The target was a DUF6438 domain-containing protein from Flavobacteriaceae.

Target sequence: MKKLICMSLILLYGSCAAQKEVLLDNQNLKFGLSKTRCLGKCPVYHFKVYENGDMVYHGIENVDKEGTHMLKLSSAEMEELEQAFTKIGFKSLELPRKGVIRDMPFTILTFEGKKLRYQPGGSTKELKNLVLRIEEMIVGKIGV

Starting nanobody, numbered sequentially along the chain: EVQLVESGGGLVQAGGSLRLSCVASGISVLFNDLAWYRQPPGNERDWVATIQLGSIKYADSVKGRFTVSRDNAKNTLYLQMNSLEPEDTATYYCWDDDTQIWGQGTLVTVSS

Co-folded model of the target and the binder:
């Protein structure tokens, strides 16, 4: 009966839809890829995948799809991501410490509690390939 | 062009309440990993709370008294501080872990 009451309230006030934002309480982030703003035209987005297979993509600017897209990854897709991170030894990777370069974007990768952050020039071939593989999955899931 | 701007600091008596705001531009308060820190006079900056999509964590010293929340439409992060104590006196900072940017800080003074 709450669905019927909420649908009626939506027609009267329109505010119920605004309360349907992302609700991911008590979920652990398993995979993440984010790209941040730069001075130029850099893609800005967040890609987050939780242990239960919930996927959230949020496109901010200079991306083909803007806004929040919520999907479910299959077990095979979850395993593909896990294999991509483990193949490059992500959990044991160490990047050289560098000072922050103003107005340049960060690429941020997360896997099971480990976060790597780098700017242009601070990547490795393995990390670049990982990012491309993840971006290919995003395109396949949200239809760019 | 990422900016974080804190406000809402001031003088408050012990036992009182205060709400701090952090208005963000160039990032998303919903999707970025954000935190509140505080720097007591003459001391190092201490972690207060972290907010991530699906997770909020608090330092033990503030659990049950402080609450972090967001207003996504205004791209604003809040810190509600209740039951304030003199040891809560500090400059409070908003931090974006994704872009590594601090706000300018807002001073909170808790008097006996």
């Amino acid at each position: 009966m709450k669905k019927l009451i909420c649908m009626s309230l939506i027609l009267l006030y329109g505010s119920c839809a605004a309360q349907k934002e992302v609700l991911l309480d008590n979920q652990n982030l398993k995979f993440g890829l984010s790209k941040t703003r730069c001075l130029g035209k850099c893609p800005v987005y967040h890609f987050k995948v939780y242990e239960n297979g919930d996927m959230v993509y949020h496109g901010i600017e200079n991306v083909d799809k803007e806004g929040t897209h919520m999907l479910k990854l299959s077990s095979a897709e979850m395993e593909e991501l896990e294999q991509a991170f483990t193949k490059i030894g992500f959990k044991s990777l160490e990047l050289p410490r560098k000072g922050v370069i103003r107005d340049m974007p960060f690429t941020i990768l997360t896997f099971e509690g480990k976060k790597l952050r780098y700017q242009p020039g601070g990547s490795t071939k393995e990390l670049k390939n990982l990012v491309l593989r993840i971006e290919e999955m995003i395109v396949g899931k949200i239809g760019v | 062009e990422v900016q974080l701007v804190e406000s809402g600091g001031g003088l408050v008596q012990a036992g009182g309440s205060l709400r701090l705001s952090c208005v963000a531009s160039g990032i998303s308060v919903l999707f970025n990993d954000l935190a509140w820190y505080r720097q007591p006079p003459g001391n190092e900056r201490d972690w207060v709370a972290t907010i991530q999509l699906g997770s909020i964590k608090y330092a033990d010293s503030v659990k049950g008294r402080f609450t972090v929340s967001r207003d996504n439409a205004k791209n604003t992060l809040y810190l509600q501080m209740n039951s304030l104590e003199p040891e809560d006196t500090a400059t409070y900072y908003c931090w974006d872990d994704d872009t590594q940017i601090w706000g300018q800080g807002t001073l909170v003074t808790v008097s006996s």

All structures and effects on binding were computed, not measured.

## Mutant 1: Q52E

With Q52E in place, the target was predicted to be engaged better than by the starting design, and the mutation was kept. Neither glutamine nor glutamate at this CDR2 position made a steady contact with the target, and binder Asp98 lost its salt bridge to target Lys115. The contacts therefore did not explain the gain.

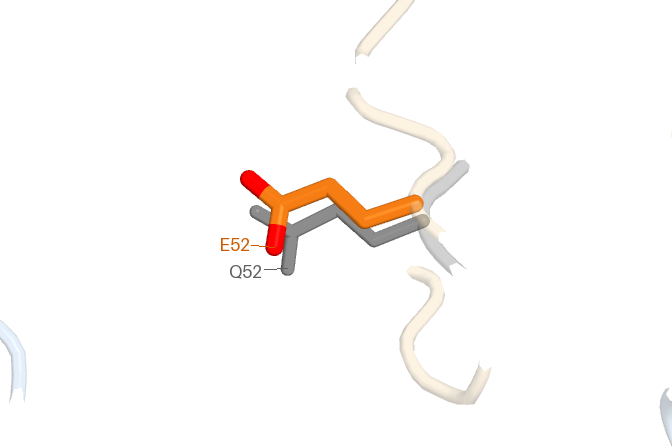
Q52E, with the old side chain gray and the new one orange; target residues, blue in close-ups, were too distant to draw here. Dashes in these pictures mark polar contacts in a single prediction; the text goes by what most predictions agree on, which may be fewer bonds.

## Mutant 2: S28D+Q100L

S28D+Q100L left the binder about as potent, by prediction, as the best design so far, and neither mutation was kept. In CDR1, Asp28 formed a hydrogen bond to target His58, where serine had made no lasting contact. In CDR3, Leu100 retained glutamine's packing against target Phe106 and Arg117 but lost target Val100. The mutations may have offset each other, or each may have mattered little.

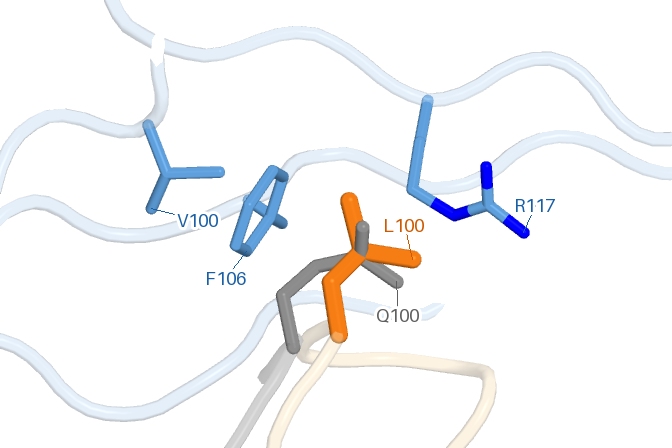
Q100L beside target Val100, Phe106 and Arg117.

## Mutant 3: S55Y+Q100E

Set against the best design so far, S55Y+Q100E showed far inferior predicted binding. Binder Ser55, in CDR2, had only grazed target Asp25, while binder Gln100 had rested against target Val100, Phe106 and Arg117. The mutant could not be placed reliably on the target, so there were no new contacts to interpret, and neither mutation could be singled out.

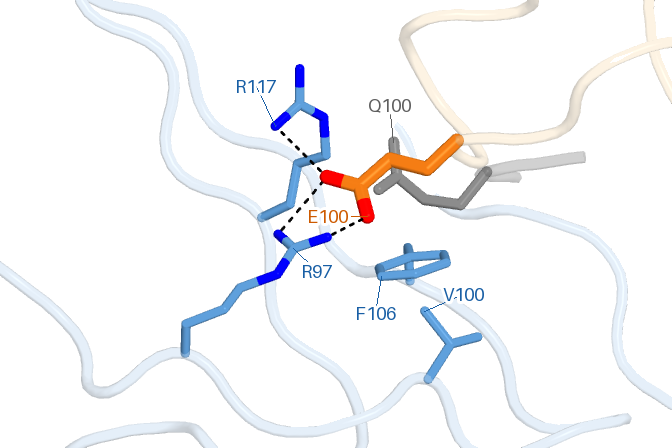
Q100E with target Arg97, Val100, Phe106 and Arg117.

## Mutant 4: F31S

With F31S, the modelled complex seemed far more loosely bound. Phe31, in CDR1, had packed against His46 and His58 on the target's strands, and the mutant had no dependable binding position. Serine is too small to cover that surface, which suggested that the aromatic ring helped anchor the binder.

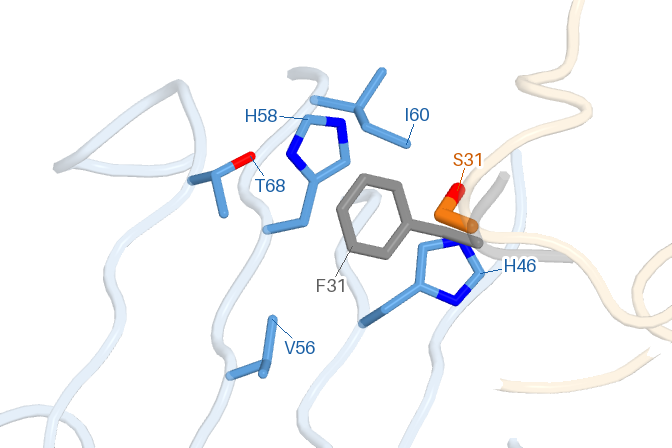
F31S laid onto the earlier design's pose, near target His46, Val56 and His58.

## Mutant 5: F31N+T99I

With F31N+T99I, the binder's predicted hold on the target loosened sharply. Binder Phe31 had lain against target His46 and His58, and Thr99, in CDR3, against target Thr36. No trustworthy arrangement emerged for the mutant. Losing the ring could have been enough, as F31S suggested, so the effect of isoleucine remained unknown.

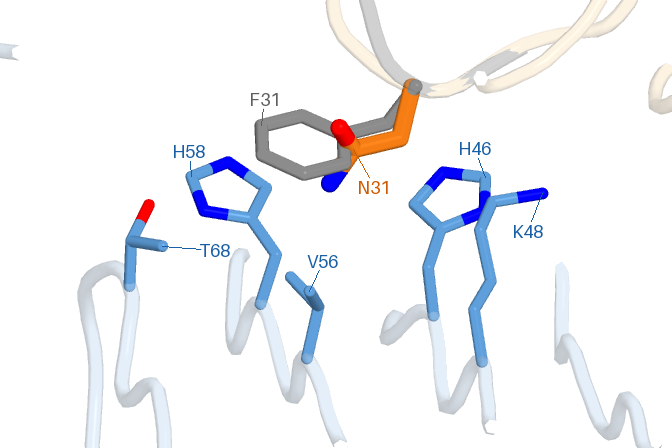
F31N superimposed on the earlier design's pose, with target His46, Lys48 and His58.

## Mutant 6: G54R+T99Q

When G54R+T99Q was applied, predicted binding went up greatly, making this the best design so far. In CDR2, Gly54 had only brushed the target loop from Leu24 to Gln27. Arg54 formed salt bridges with target Asp25 and Asp54, packed against target Gln27 and Tyr50, and made backbone-to-backbone hydrogen bonds with target Asp25 and Asn26. A long, positive side chain appeared well suited to this acidic patch.

Binder Gln99 kept threonine's packing against target Thr36 and added hydrogen bonds to that residue and to the backbone of target Arg37. Both mutations added contacts, so this mutant alone could not divide the credit.

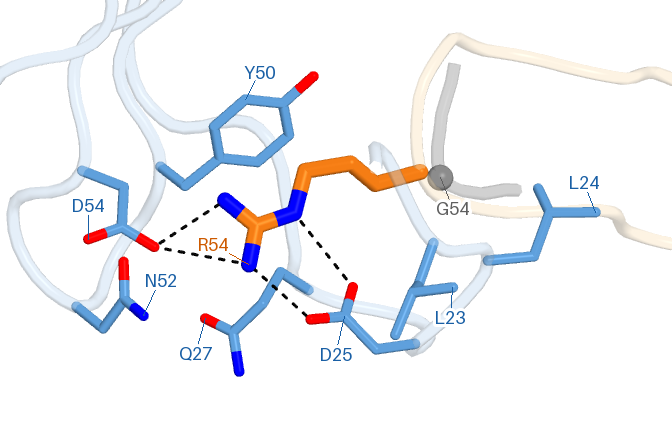
G54R among target Asp25, Gln27, Tyr50 and Asp54.

## Mutant 7: R54G+Q99N

With R54G+Q99N in place, the target was predicted to be engaged far worse than by the best design so far. Returning to glycine removed the salt bridges and backbone hydrogen bonds of binder Arg54, and the binder shifted on the target. The shorter Asn99 still bonded to target Thr36 but no longer reached target Arg37. The loss at position 54 looked more serious, though it was not isolated here.

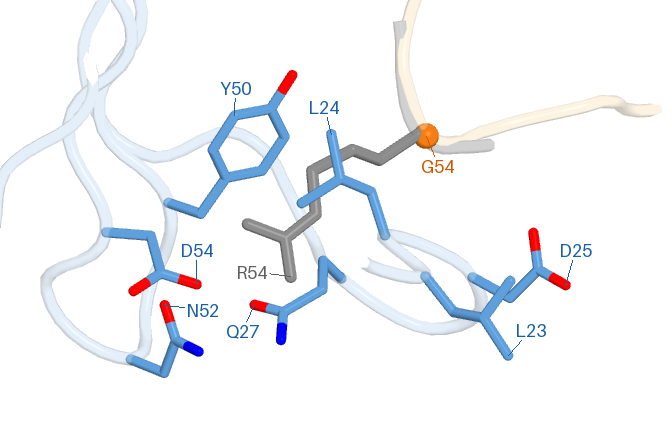
R54G with target Leu24, Asp25, Tyr50 and Asp54.

## Mutant 8: F31Y

F31Y rendered the binder far less potent, by prediction, than the best design so far. Binder Phe31 had contacted target His46, His58 and Thr68, whereas the mutant could not be positioned with confidence. Tyrosine adds only a hydroxyl, so an aromatic ring alone was apparently insufficient. The site may have lacked room for that group or disfavored its polarity.

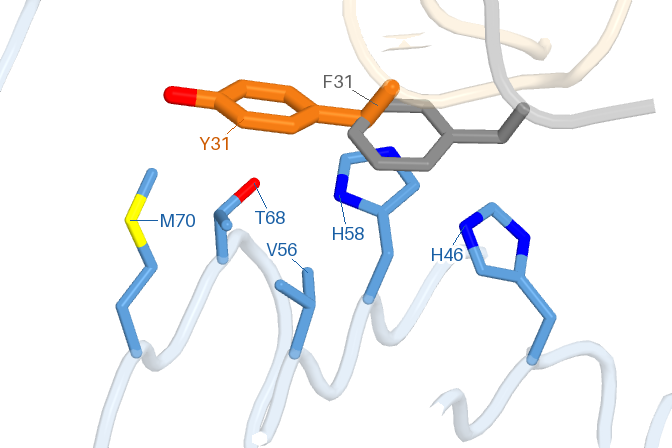
F31Y near target His46, His58, Thr68 and Met70.

## Mutant 9: D98Y+Q100L

Compared with the best design so far, D98Y+Q100L showed superior predicted binding, and both CDR3 mutations were carried forward. Binder Asp98 had packed only against target Ile108. The larger Tyr98 also reached target Ser34 and His46 and hydrogen-bonded to target Lys48. Binder Leu100 lay against target Val100 and Arg117, where glutamine had touched Phe106 and Arg117.

Between them, binder Gln99 gained packing against target Phe106 and lost its bond to target Arg37. Better nonpolar contact could have explained the gain, but either mutation might have supplied it.

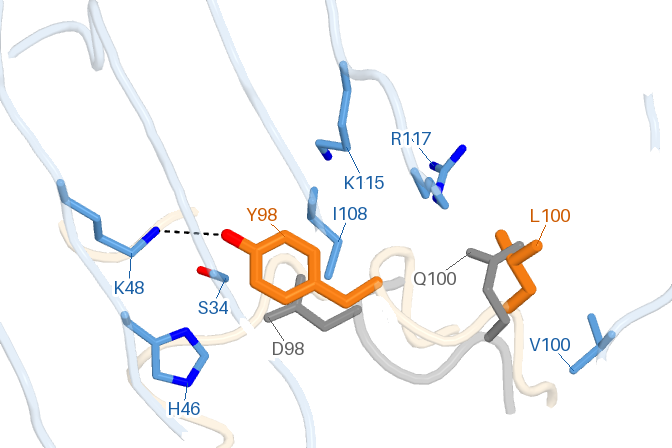
D98Y+Q100L with target Ser34, His46, Lys48, Val100, Ile108 and Arg117.

## Mutant 10: R54Y+S55L

With R54Y+S55L, the computed complex seemed much more loosely bound. Binder Tyr54 packed against target Tyr50 and Val56 but lacked arginine's salt bridges and backbone hydrogen bonds. Binder Leu55 only skimmed the target loop, where serine had rested against Asn26. Added hydrophobic bulk seemed a poor substitute for charge pairing, although the two mutations were not separated.

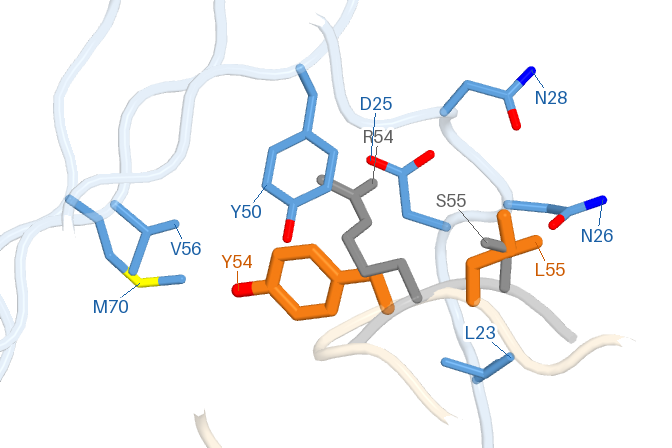
R54Y+S55L beside target Asp25, Asn26, Tyr50 and Val56.

## Mutant 11: F31Q+D97E

With F31Q+D97E, the binder's modelled grip loosened greatly. Binder Gln31 kept contact with target His58, touched target Ile60 and hydrogen-bonded to target Thr68, but it lost phenylalanine's packing against target His46 and backbone bond to target Lys48. In CDR3, Glu97 preserved aspartate's salt bridges to target Lys115 and Arg117. Position 31 was thus the likelier cause, without clearing D97E.

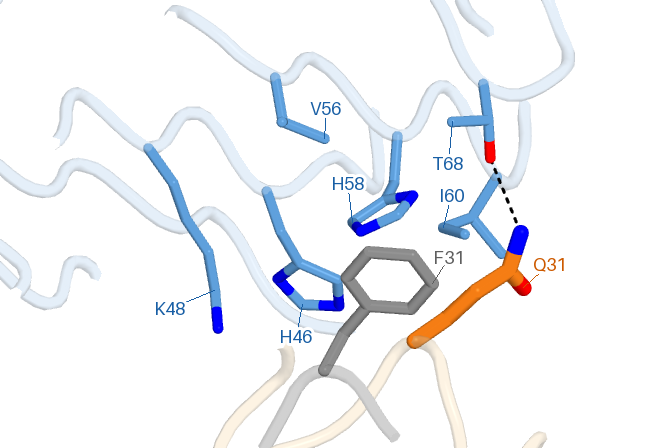
F31Q among target His46, Lys48, His58, Ile60 and Thr68.

## Mutant 12: E52Q+Y98D

When E52Q+Y98D was applied, predicted binding went down steeply. In the best design so far, binder Glu52 had come to pack against target Leu29 and Tyr50, with a hydrogen bond to that tyrosine and a salt bridge to target Lys48. Neutral Gln52 lost these and merely grazed target Leu24. Binder Asp98 gave up tyrosine's contacts with target Ser34, His46 and Lys48 but formed a salt bridge to target Lys115. Either reversal could have caused the drop.

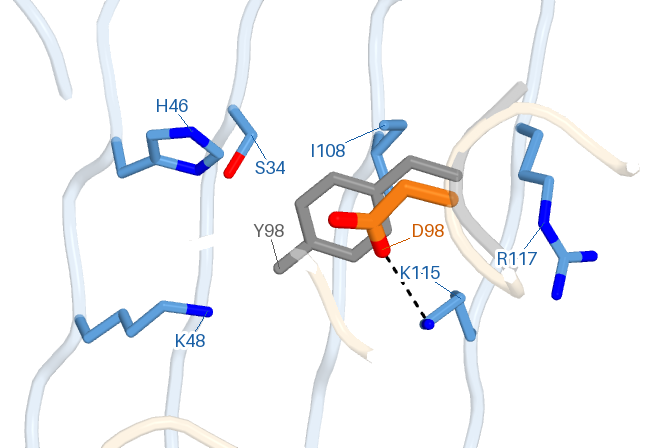
Y98D with target Ser34, His46, Lys48 and Lys115.

## Mutant 13: Y98D

With Y98D alone, the target was predicted to be engaged about as well as by the best design so far, which retained Tyr98. Aspartate stayed against target Ile108 and again traded tyrosine's wider contacts for a salt bridge to target Lys115, apparently an even exchange.

This single reversal pointed to E52Q as the damaging part of mutant 12. It also suggested that Q100L had contributed to the gain in mutant 9, even though it had brought none alongside S28D in an earlier design.

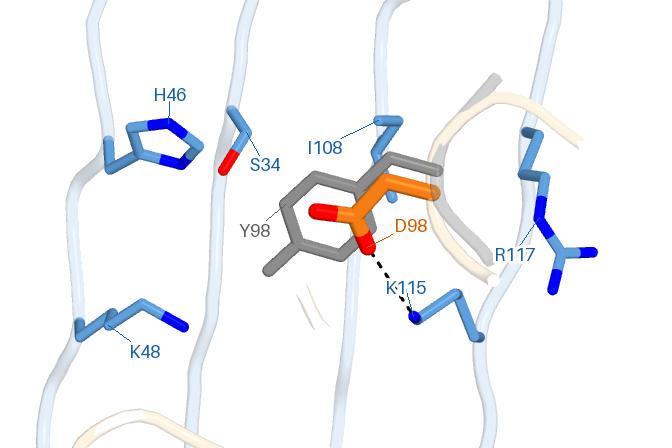
Y98D beside target His46, Lys48, Ile108 and Lys115.

## Mutant 14: R54G

R54G was predicted to make the binder far less potent than the best design so far. Glycine hardly touched the target loop, and the salt bridges to target Asp25 and Asp54 disappeared. Nearby, binder Ile51 lost target Leu24, and binder Glu52 lost its salt bridge to target Lys48. This isolated the importance of Arg54 and suggested that it also held the neighboring CDR2 residues in place.

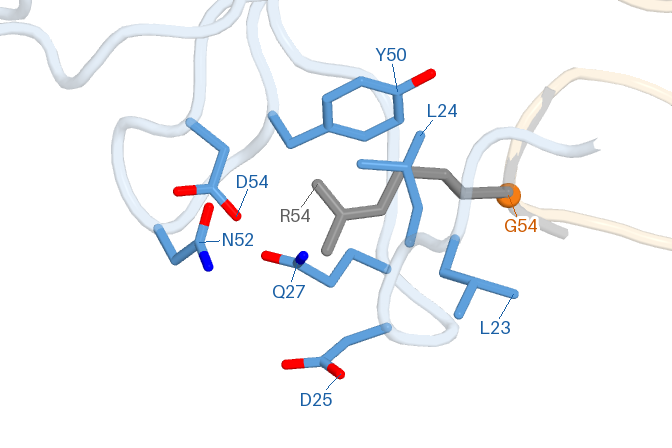
R54G near target Leu24, Asp25, Gln27 and Asp54.

## Mutant 15: I56Y+D97N

Weighed against the best design so far, I56Y+D97N had far inferior computed binding. In CDR2, Tyr56 kept isoleucine's contact with target Leu24 and added packing and a backbone hydrogen bond to target Asn26. Binder Asn97 hydrogen-bonded to target Arg117 but, being neutral, lost aspartate's salt bridges to target Lys115 and Arg117. The missing charge was a plausible cause, though binder Glu52 also lost target Tyr50, and the bulkier Tyr56 may have shared the blame.

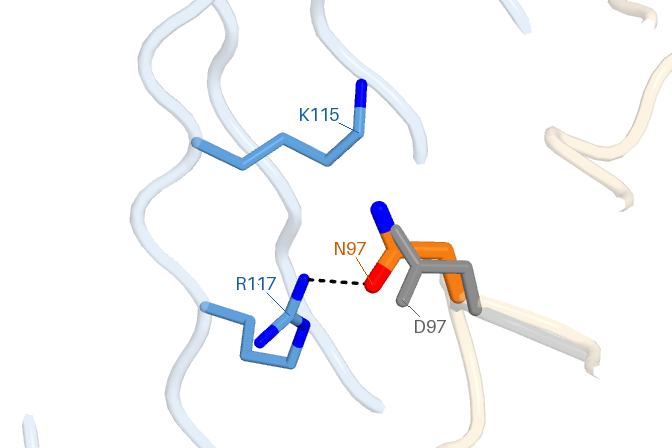
D97N with target Lys115 and Arg117.

## Mutant 16: R54S

With R54S, the predicted complex seemed far less tightly bound. Binder Ser54 retained a backbone hydrogen bond to target Asn26 and packing against target Tyr50, and it bonded to the backbone of target Gln27. It could not form arginine's salt bridges. Glycine, tyrosine and serine had now all accompanied large losses, consistent with a need for reach and positive charge.

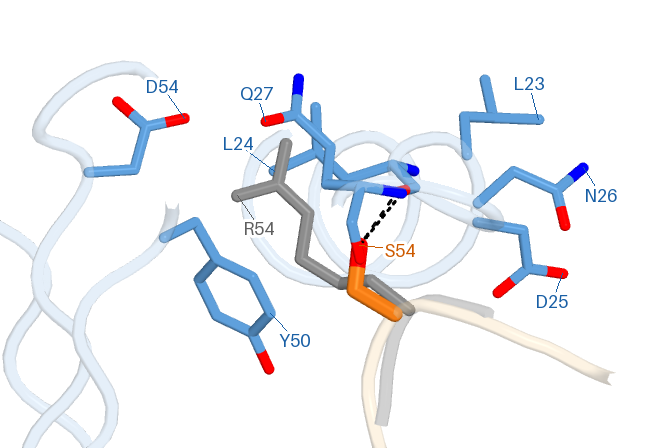
R54S among target Asp25, Asn26, Gln27, Tyr50 and Asp54.

## Mutant 17: F31E+L53K

With F31E+L53K, the binder's expected hold weakened drastically. Binder Phe31 had covered target His46 and His58, while Leu53, in CDR2, had nestled against target Val22, Lys48 and Val56. The mutant gave no reliable structure of the complex. Both mutations put charges where nonpolar side chains had packed, which was probably costly, but their separate effects were unknown.

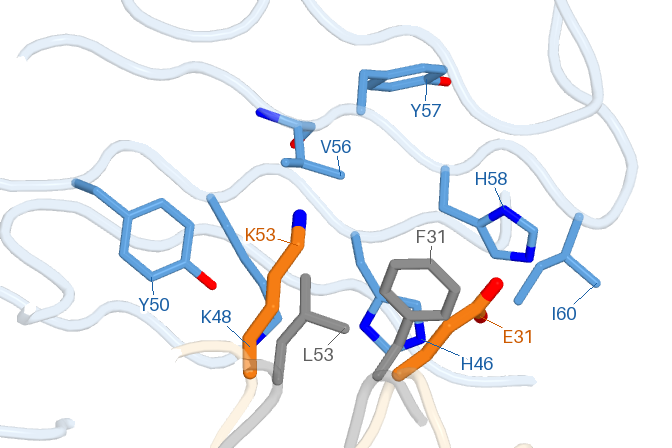
F31E+L53K overlaid on the earlier design's pose, with target His46, Lys48, Val56 and His58.

## Mutant 18: L53N

When L53N was applied, computed binding fell sharply. Binder Asn53 hydrogen-bonded to target Lys48 and touched target Leu29, but it lost leucine's packing against target Val22, Lys48 and Val56. Binder Asp33 also lost its salt bridge to that lysine. Because the two side chains are similar in size, the result suggested that this site favored nonpolar packing over an added hydrogen bond.

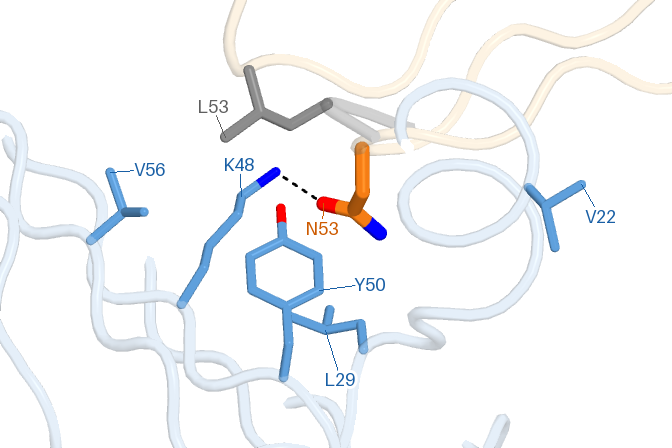
L53N beside target Val22, Leu29, Lys48 and Val56.

## The resulting design

The best design overall was mutant 9, which carried Q52E+G54R+D98Y+T99Q+Q100L. It was predicted to bind far better than the starting nanobody, and its interface was modelled with confidence.

Final sequence: EVQLVESGGGLVQAGGSLRLSCVASGISVLFNDLAWYRQPPGNERDWVATIELRSIKYADSVKGRFTVSRDNAKNTLYLQMNSLEPEDTATYYCWDDYQLIWGQGTLVTVSS

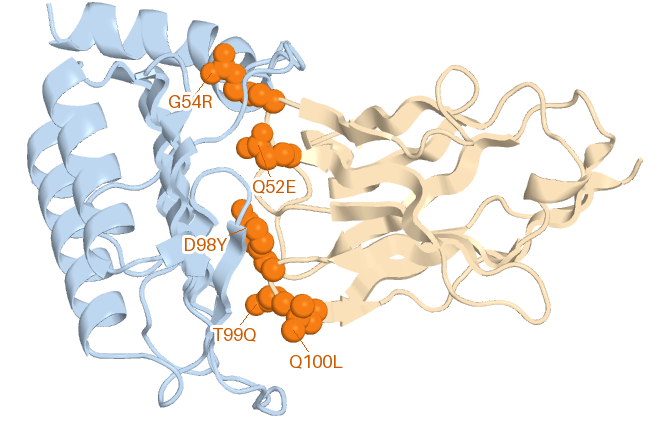
The whole final complex, with the target pale blue, the binder pale orange and the side chains that differ from the start as orange spheres.

## What the predictions favored

The predictions favored a binder anchored through CDR1 and CDR2. At binder position 31 they preferred phenylalanine against target His46 and His58. In CDR2 they preferred negative Glu52 beside target Lys48, nonpolar Leu53 against target Val22 and Val56, and long, positive Arg54 reaching target Asp25 and Asp54.

In CDR3, an acidic residue at position 97, paired with target Lys115 and Arg117, appeared valuable, although it was never changed alone. Binder position 98 accepted either tyrosine's packing or aspartate's salt bridge. Binder Leu100 probably helped through nonpolar contact, while the contribution of binder Gln99 was not isolated.

The predictions argued against small or polar replacements for binder Phe31, even tyrosine, against a polar residue at position 53, and against removing the charge at position 52, 54 or probably 97. New hydrogen bonds did not make up for the packing and salt bridges lost at these sites.